# Reading a minibinder interface, mutant by mutant

The target is the arginine repressor from a Chloroflexota bacterium.

Target sequence: MSKRKRQEAILSLIAKHQIATQEELVERLSRVGMPTTQATVSRDIAELGLVRIGGPESHYGKPSEGLGAASPGGREDRLRRLLRDLPLTVRRGQGIAVLTTTPGSANSIASAIDAVAWPEVIGTLAGDDTIFVALELHPRAYGGLAQRLAGLGAYVQPED

Starting binder sequence: SEEERQELAAEARADIAQYIRNARKFIRRLKARGRNREQVESTRRLIREVLRAKEAYLRRLENS

A model of the two together, with the target as the first chain:
Amino acid sequence: MSKRKRQEAILSLIAKHQIATQEELVERLSRVGMPTTQATVSRDIAELGLVRIGGPESHYGKPSEGLGAASPGGREDRLRRLLRDLPLTVRRGQGIAVLTTTPGSANSIASAIDAVAWPEVIGTLAGDDTIFVALELHPRAYGGLAQRLAGLGAYVQPED
Amino acid sequence: SEEERQELAAEARADIAQYIRNARKFIRRLKARGRNREQVESTRRLIREVLRAKEAYLRRLENS
């Protein structure tokens, strides 16, 4: 019933604290009025895509917090999961791509695109439902981006 | 409620200010990567369309 609120609290706690164990996370959730079990937290960690970050002082965090440059598949999978629930339309602009999505979702999608670090993408600018993607100066940059996004479930608007 | 409207208006103003700052950075990135004047101006027009929508939303909050 309060799964959404619990998962939001988990994200807040790991943003504020370096939490090394699921048992510690259970304890901290109890202290903020959300008692739960380790089994439930384990499922939440998996559903939220949290991983252990760092060497000897590992702690739970989002994959982007780990600075693991060697996990492009994980970052692309995160974007795929976002696009499963958030429709994205892609069209060509002059030297940019113009993306539209549901209101309130542009920043999350733009951040996920930046994190994938595709070679044709210079950077993004997000409004509320609109994202501009700055592209490299290559004749195939838009087509490459559009193909990648279509493979993740986006709708690429036909050109004339 | 009026209190809710005032909170939304404050958020809309902050959103506009942040969008303008981010848009200036975005345009600088385009110029740094060799975009010509026509391409930059075309992008500025699109940025202005989004900005006009944000400003219209703020005006609705302030006028109701």

All structures and outcomes here are computed rather than measured, with each effect judged at a predicted binding interface.

## Helix 1 and the target's strands

What happens when the binder's arginine 29, in helix 1, changes to lysine? The starting design cannot be placed reliably on the target, so Arg29 has no known partners.

Computed binding goes up, and this mutant becomes the reference, the design on which changes are built until a better one replaces it. The binder now settles into a definite position, with Lys29 against target Ile122. Lysine keeps the positive charge, so its slimmer tip may simply fit better beside this strand.

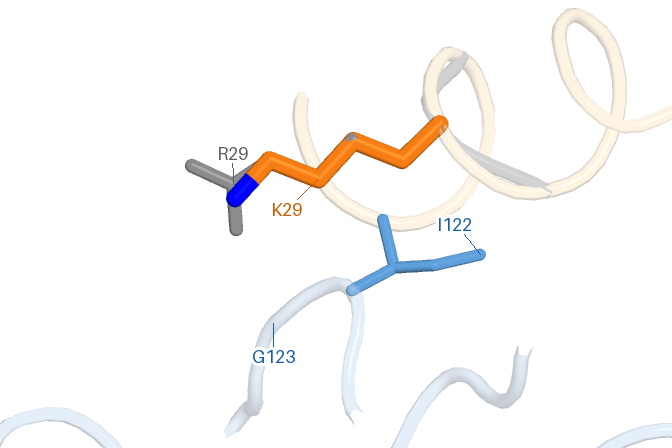
Arginine 29 (gray) to lysine (orange) near target Ile122 and Gly123 (blue), with the old binder laid onto the new pose. These views use one predicted model apiece and draw its polar contacts as dashes; the text counts only contacts that most of the models share.

How does the binder fare with tyrosine 19 to aspartate together with arginine 33 to lysine? Tyr19 lies over target Leu125, Ala126 and Gly127, while Arg33 meets target Ile122 and forms a salt bridge with Glu136.

Computed binding goes down sharply. The mutant has no dependable placement. A carboxylate probably suits the nonpolar patch under Tyr19 poorly, but the change at position 33 could also contribute.

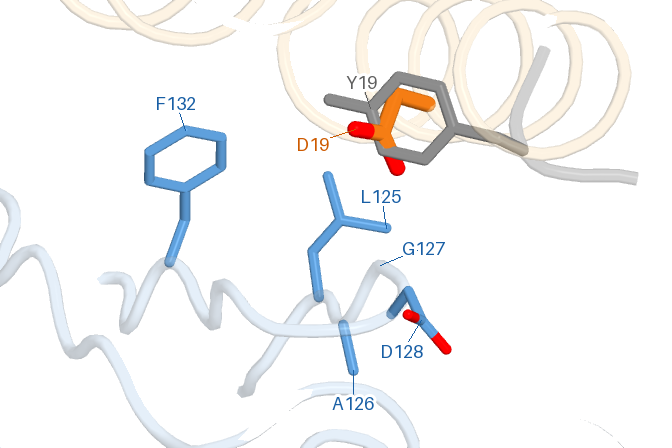
Tyrosine 19 to aspartate, with target Leu125 through Asp128 and Phe132.

What about glutamate 11 to leucine, paired with tyrosine 19 to threonine? In helix 1, Glu11 makes a salt bridge with target Arg6 and a hydrogen bond to target Thr40, and Tyr19 covers target Leu125 through Gly127.

This pair also sends computed binding far down. No clear bound arrangement emerges. Leucine cannot make the polar links of glutamate, and threonine lacks the reach of an aromatic ring, so either loss might be responsible.

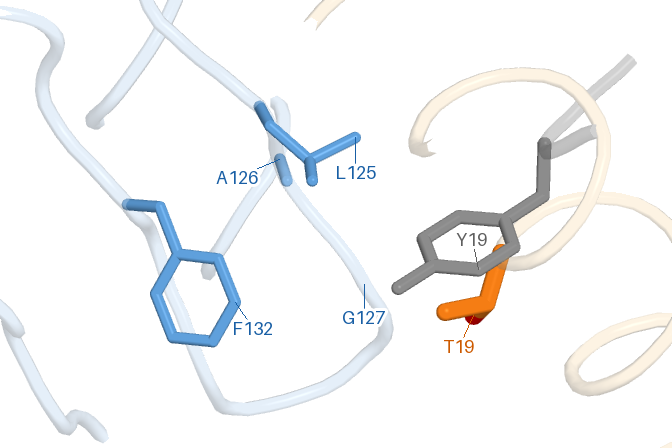
Tyrosine 19 to threonine, beside target Leu125, Ala126, Gly127 and Phe132.

And if glutamate 11 to leucine comes with isoleucine 47 to phenylalanine? Glu11 reaches target Arg6 and Thr40, while Ile47, in helix 2, rests on target Leu125 and Phe132.

Computed binding again drops steeply. The model cannot settle where the binder sits. A rigid ring may crowd the space that isoleucine fills, though both mutants carrying Leu11 fare badly and neither separates its effect from that of the accompanying change.

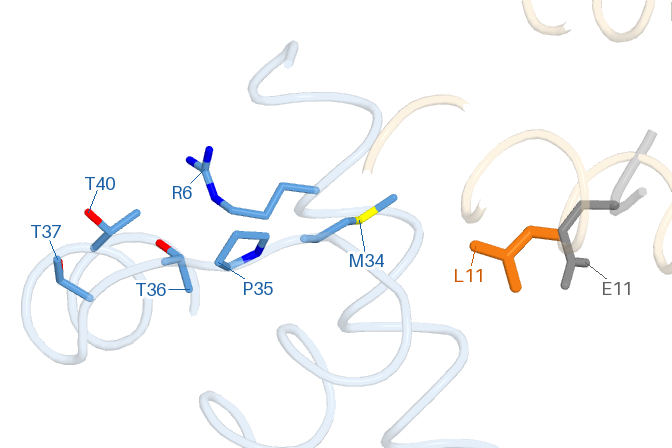
Glutamate 11 to leucine, with target Arg6, Thr40 and Met34 through Thr37.

What does lysine 29 to tryptophan do? The reference's Lys29 leans against target Ile122.

Computed binding goes down by a wide margin. The binder loses its defined position, even though tryptophan offers more nonpolar surface to a nonpolar neighbour. Since arginine also does worse than lysine, this site seems to prefer a narrow, flexible side chain to one ending in a broad, flat group.

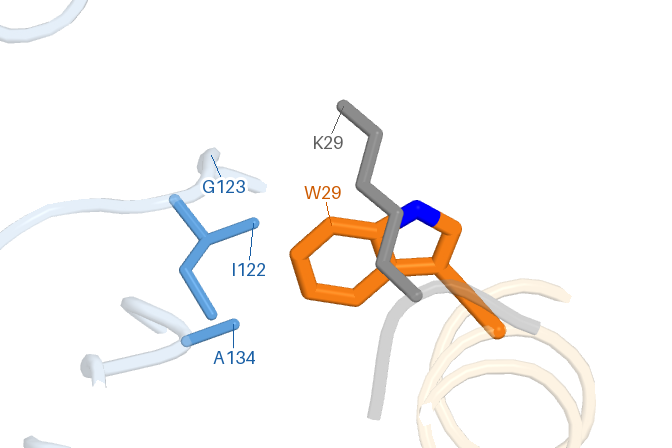
Lysine 29 to tryptophan, near target Ile122, Gly123 and Ala134.

## The helix ends and the target's Gln94 loop

Does alanine 9 to isoleucine matter? Ala9 sits early in the binder's first helix and has no lasting contact with the target.

Computed binding goes up strongly, and the reference now carries Ile9 along with Lys29. Isoleucine has no consistent target partner either, so the contacts do not explain the gain. Better packing within the binder is one possibility.

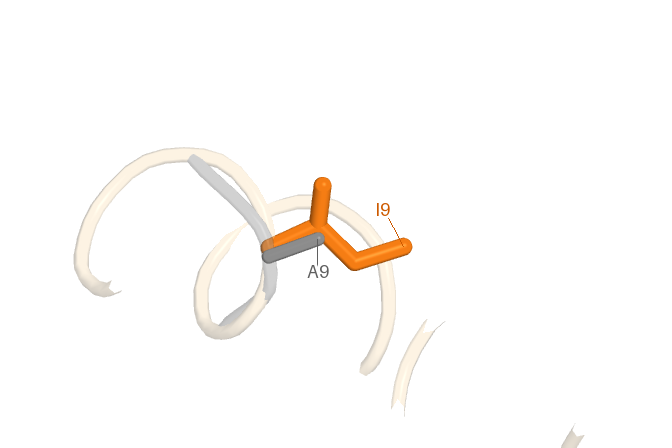
Alanine 9 to isoleucine, with the old binder laid onto the new pose and no target residue close enough to draw.

What follows from glutamine 39 to asparagine? Gln39, near the start of helix 2, lies against Gln94 in a target loop.

Computed binding goes down. Asn39 only grazes target Gln94 and Gly95. The amide is the same but sits on a chain one carbon shorter, which suggests that reach matters here.

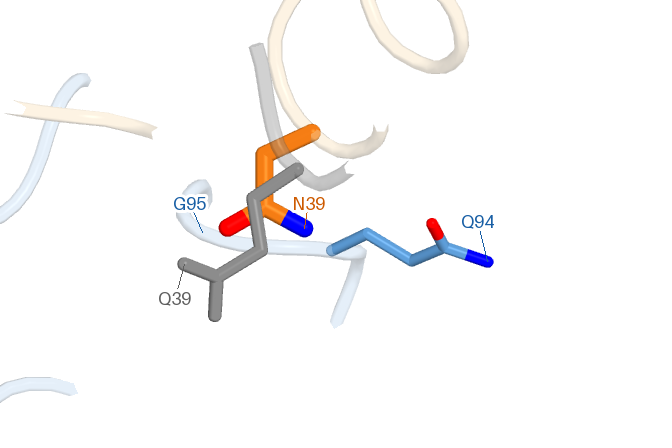
Glutamine 39 to asparagine, beside target Gln94 and Gly95.

How do glutamate 4 to tyrosine and threonine 43 to tyrosine act together? Glu4, in helix 1, has no regular target partner, and Thr43, in helix 2, brushes target Gln94 and Ile96.

The result is a large fall in computed binding. The mutant finds no reliable place on the target. Position 43 is the likelier cause, since a light contact need not leave room for a large ring, but neither change is tested alone.

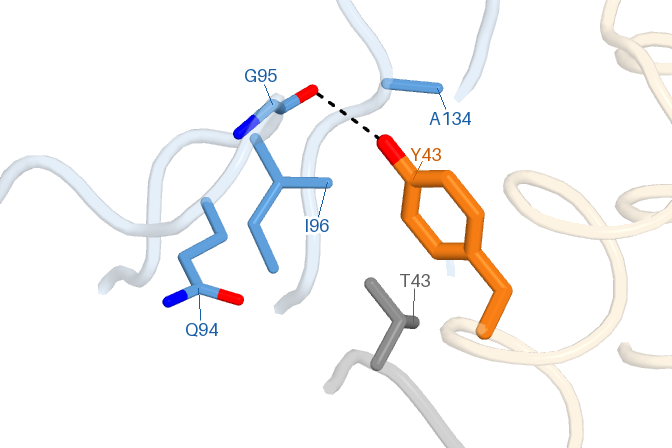
Threonine 43 to tyrosine, with target Gln94, Gly95, Ile96 and Ala134.

What is the effect of glutamate 62 to leucine? Glu62 lies at the far end of helix 2, without a stable contact to the target.

Here computed binding goes down. Leu62 gains no steady partner, so the interface offers no explanation. Replacing a charge with a greasy group may be unfavorable for the binder itself.

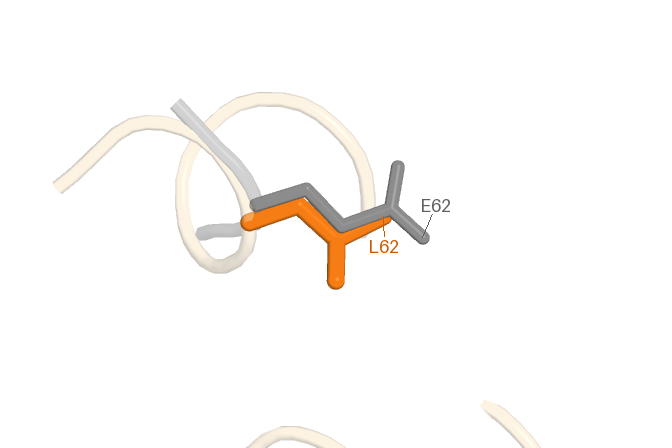
Glutamate 62 to leucine, with no target residue near enough to show.

## The central patch and its rim

How does the binder respond to phenylalanine 26 to tyrosine? From helix 1, Phe26 nestles among target Ile96, Thr124, Leu125, Phe132, Val133 and Ala134.

Computed binding plunges. With just one hydroxyl added, the binder can no longer be placed with any certainty. The site is largely nonpolar and probably offers that group neither room nor a good hydrogen-bond partner.

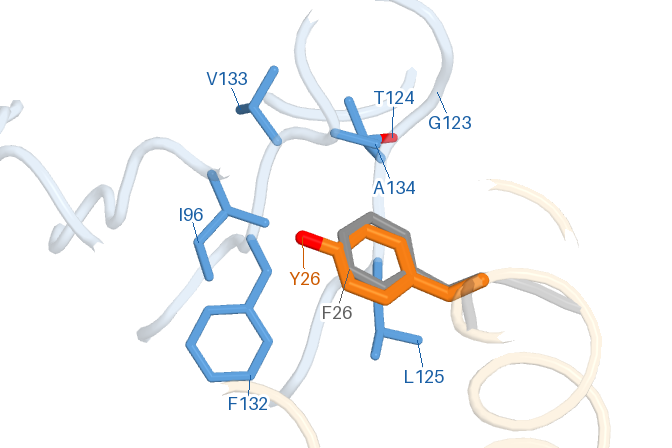
Phenylalanine 26 to tyrosine, laid onto the earlier design's pose, among target residues including Ile96, Leu125, Phe132 and Ala134.

What comes of serine 42 to methionine? The small Ser42, in helix 2, touches target Gln94.

Computed binding goes down a long way. Met42 still meets Gln94, but the binder's Arg35 loses its hydrogen bond to the backbone of target Glu136. The longer side chain may nudge the nearby binder loop out of position.

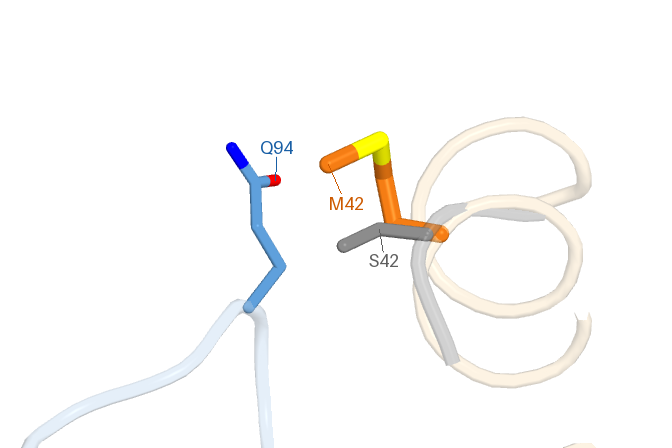
Serine 42 to methionine, next to target Gln94.

What if arginine 33 to tyrosine is combined with arginine 35 to tyrosine? Arg33, late in helix 1, touches target Ile122 and pairs with the charge of Glu136. Arg35, in the loop between the helices, hydrogen-bonds to the target backbone at Gly95, Leu135 and Glu136, and rests against Gly95 and Leu137.

Computed binding goes up greatly, and both tyrosines join Ile9 and Lys29 in the reference. Tyr33 stays on Ile122 without the salt bridge. Tyr35 keeps the backbone bonds to Gly95 and Leu135, and now lies against target Ile96 as well as Gly95 and Leu137. The binder's Lys29 also gains a hydrogen bond to the backbone of Ile122. Aromatic rings may suit this partly nonpolar rim better than charges do, although the credit cannot be divided between the changes.

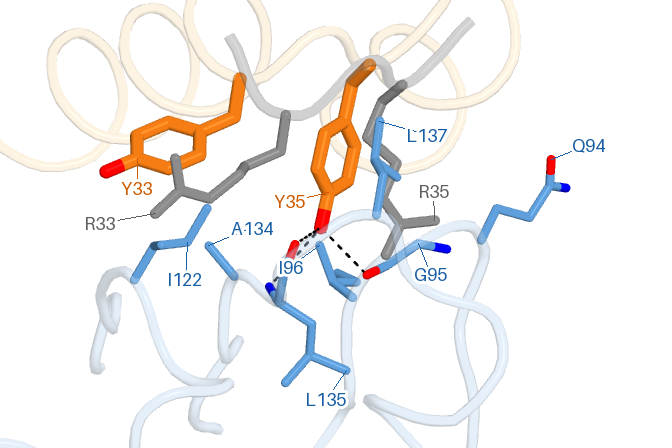
Arginine 33 to tyrosine and arginine 35 to tyrosine, with target residues including Gly95, Ile96, Ile122, Leu135 and Leu137.

## Around the target's Leu125

Where does tyrosine 19 to glutamine lead? The binder's Tyr19 still spans target Leu125, Ala126 and Gly127, where a strand runs into a loop.

Computed binding goes down. Gln19 only skims those residues. Elsewhere, the binder's Tyr33 picks up a contact with target Glu136, while Lys29 loses its backbone bond to target Ile122. A flexible, polar side chain probably covers this patch less well than a flat ring.

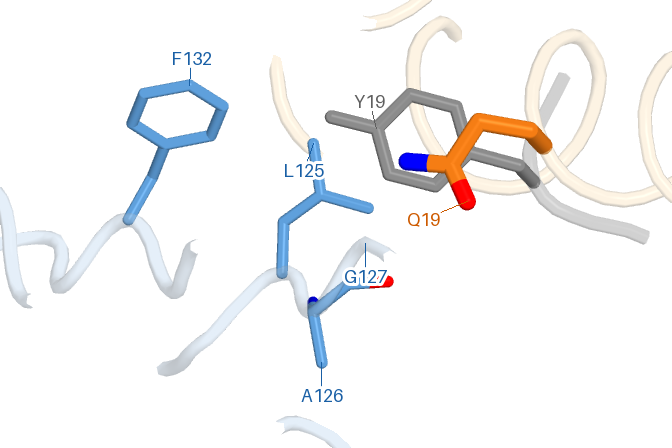
Tyrosine 19 to glutamine, over target Leu125, Ala126, Gly127 and Phe132.

What do glutamine 39 to threonine and isoleucine 47 to alanine do as a pair? Both lie in helix 2, where Gln39 meets target Gln94 and Ile47 meets target Leu125 and Phe132.

Together they bring computed binding down. Thr39 shifts to target Gly95, and Ala47 scarcely reaches Leu125 and Phe132. The binder seems to resettle: its Ala23 and Phe26 gain contacts with target Leu125 and Gly123 respectively, while its Tyr19 leaves target Gly127 and its Leu30 and Tyr35 leave target Ile96. Lost nonpolar bulk at position 47 is a plausible cause, as is the shorter reach at 39.

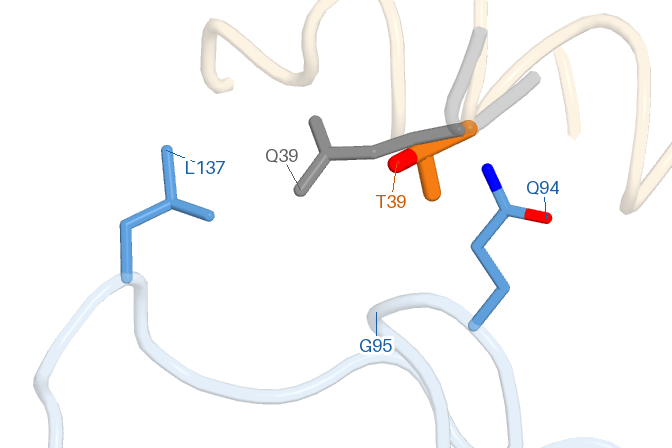
Glutamine 39 to threonine, with target Gln94, Gly95 and Leu137.

How does tyrosine 19 to phenylalanine compare? This change removes the hydroxyl from the binder ring that covers target Leu125, Ala126 and Gly127.

Computed binding holds about level, and the reference keeps Tyr19. Phe19 touches the same residues. Taken with the glutamine mutant, this suggests that the ring does the work and the hydroxyl adds little.

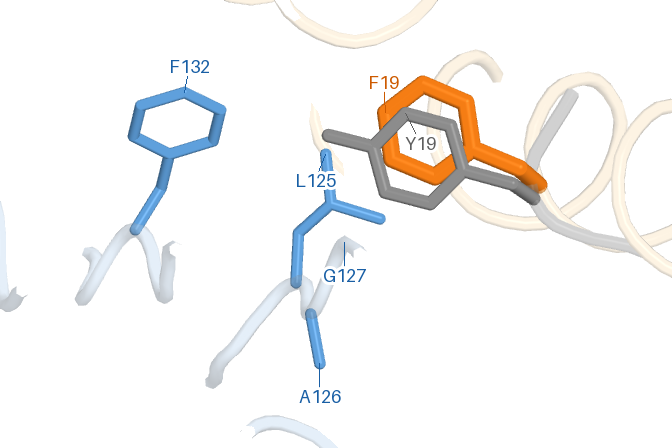
Tyrosine 19 to phenylalanine, against target Leu125, Ala126, Gly127 and Phe132.

## From the binder's loop back along helix 1

What happens with tyrosine 35 to glutamate? From the binder's loop, Tyr35 bonds to the backbone of target Gly95 and Leu135 and presses against Gly95, Ile96 and Leu137.

Computed binding goes down heavily. Glu35 retains only a contact with Gly95, and the binder's Lys29 loses its bond to the backbone of target Ile122. A carboxylate cannot donate a hydrogen bond and offers little nonpolar surface, so it likely fits worse than either tyrosine or arginine.

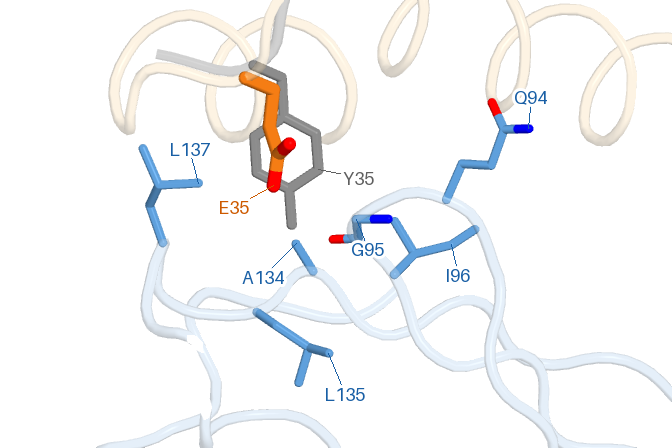
Tyrosine 35 to glutamate, with target residues including Gly95, Ile96, Leu135 and Leu137.

What does phenylalanine 26 to glycine bring? The binder's Phe26 contacts target Ile96 and the strand residues Thr124, Leu125 and Phe132 through Ala134.

Computed binding falls far below that of the reference. No trustworthy placement remains. Glycine presumably leaves a hole in the interface and may also loosen the helix. Since tyrosine fares badly too, the site appears closely matched to phenylalanine.

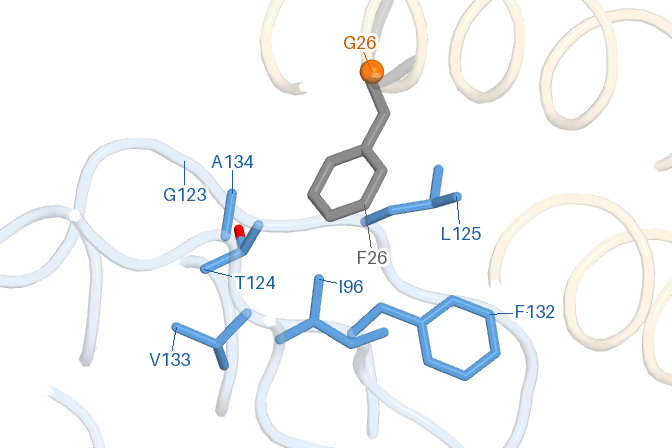
Phenylalanine 26 to glycine, laid onto the earlier design's pose, with target Ile96, Gly123 through Leu125 and Phe132 through Ala134.

What results from glutamate 7 to glutamine? Glu7, early in helix 1, makes no persistent contact with the target.

Computed binding is essentially unchanged, so the change is not carried forward. Gln7 makes only glancing contact with target Pro35. The charge at this position seems to matter little.

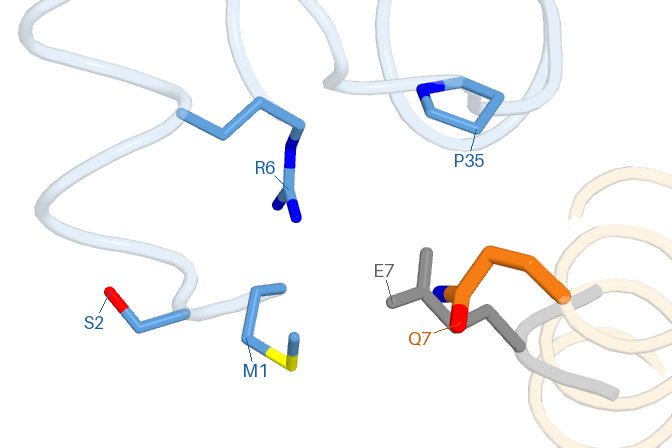
Glutamate 7 to glutamine, near target Met1, Ser2, Arg6 and Pro35.

## What this target wants from a binder

The best design overall combines alanine 9 to isoleucine, arginine 29 to lysine, arginine 33 to tyrosine and arginine 35 to tyrosine. Its computed binding is far above that of the start, and its predicted interface is well defined.

Best binder sequence: SEEERQELIAEARADIAQYIRNARKFIRKLKAYGYNREQVESTRRLIREVLRAKEAYLRRLENS

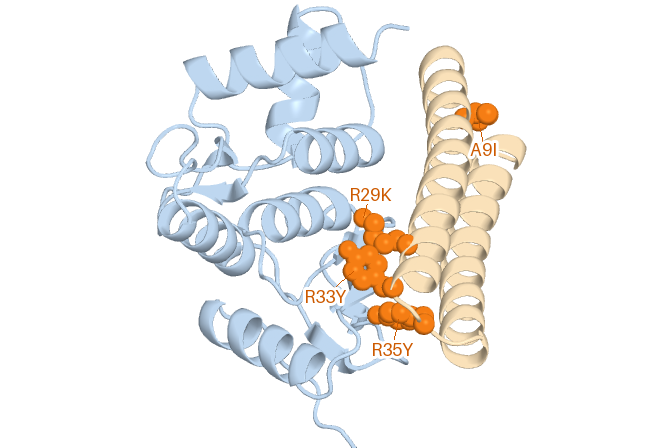
The whole final complex, with the target pale blue, the binder pale orange and side chains that differ from the start as orange spheres.

The predictions favor a nonpolar binder face over the target's strands. Phe26 sits at its center, with Leu30 alongside on target Ile96 and Ala134. Position 19 does best with an aromatic ring, either tyrosine or phenylalanine. From helix 2, Leu46, Ile47 and Val50 gather around target Phe132, and Lys54 reaches target Gly127. Of these helix 2 residues only Ile47 is varied, and never alone.

At the rim, the predictions favor a slender lysine at binder position 29 and tyrosines at 33 and 35, a set that combines nonpolar contact with hydrogen bonds to the target backbone. Facing the target's Gln94 loop, they prefer the reach of glutamine at 39 and small side chains at 42 and probably 43. They also favor isoleucine at 9, for reasons the contacts do not reveal.

The changes to avoid, by the same predictions, are adding a hydroxyl or removing the ring at 26, placing a nonaromatic polar residue at 19, putting a negative charge at 35, and adding bulk at 29 or 42. Even away from the interface, leucine in place of Glu62 lowers computed binding.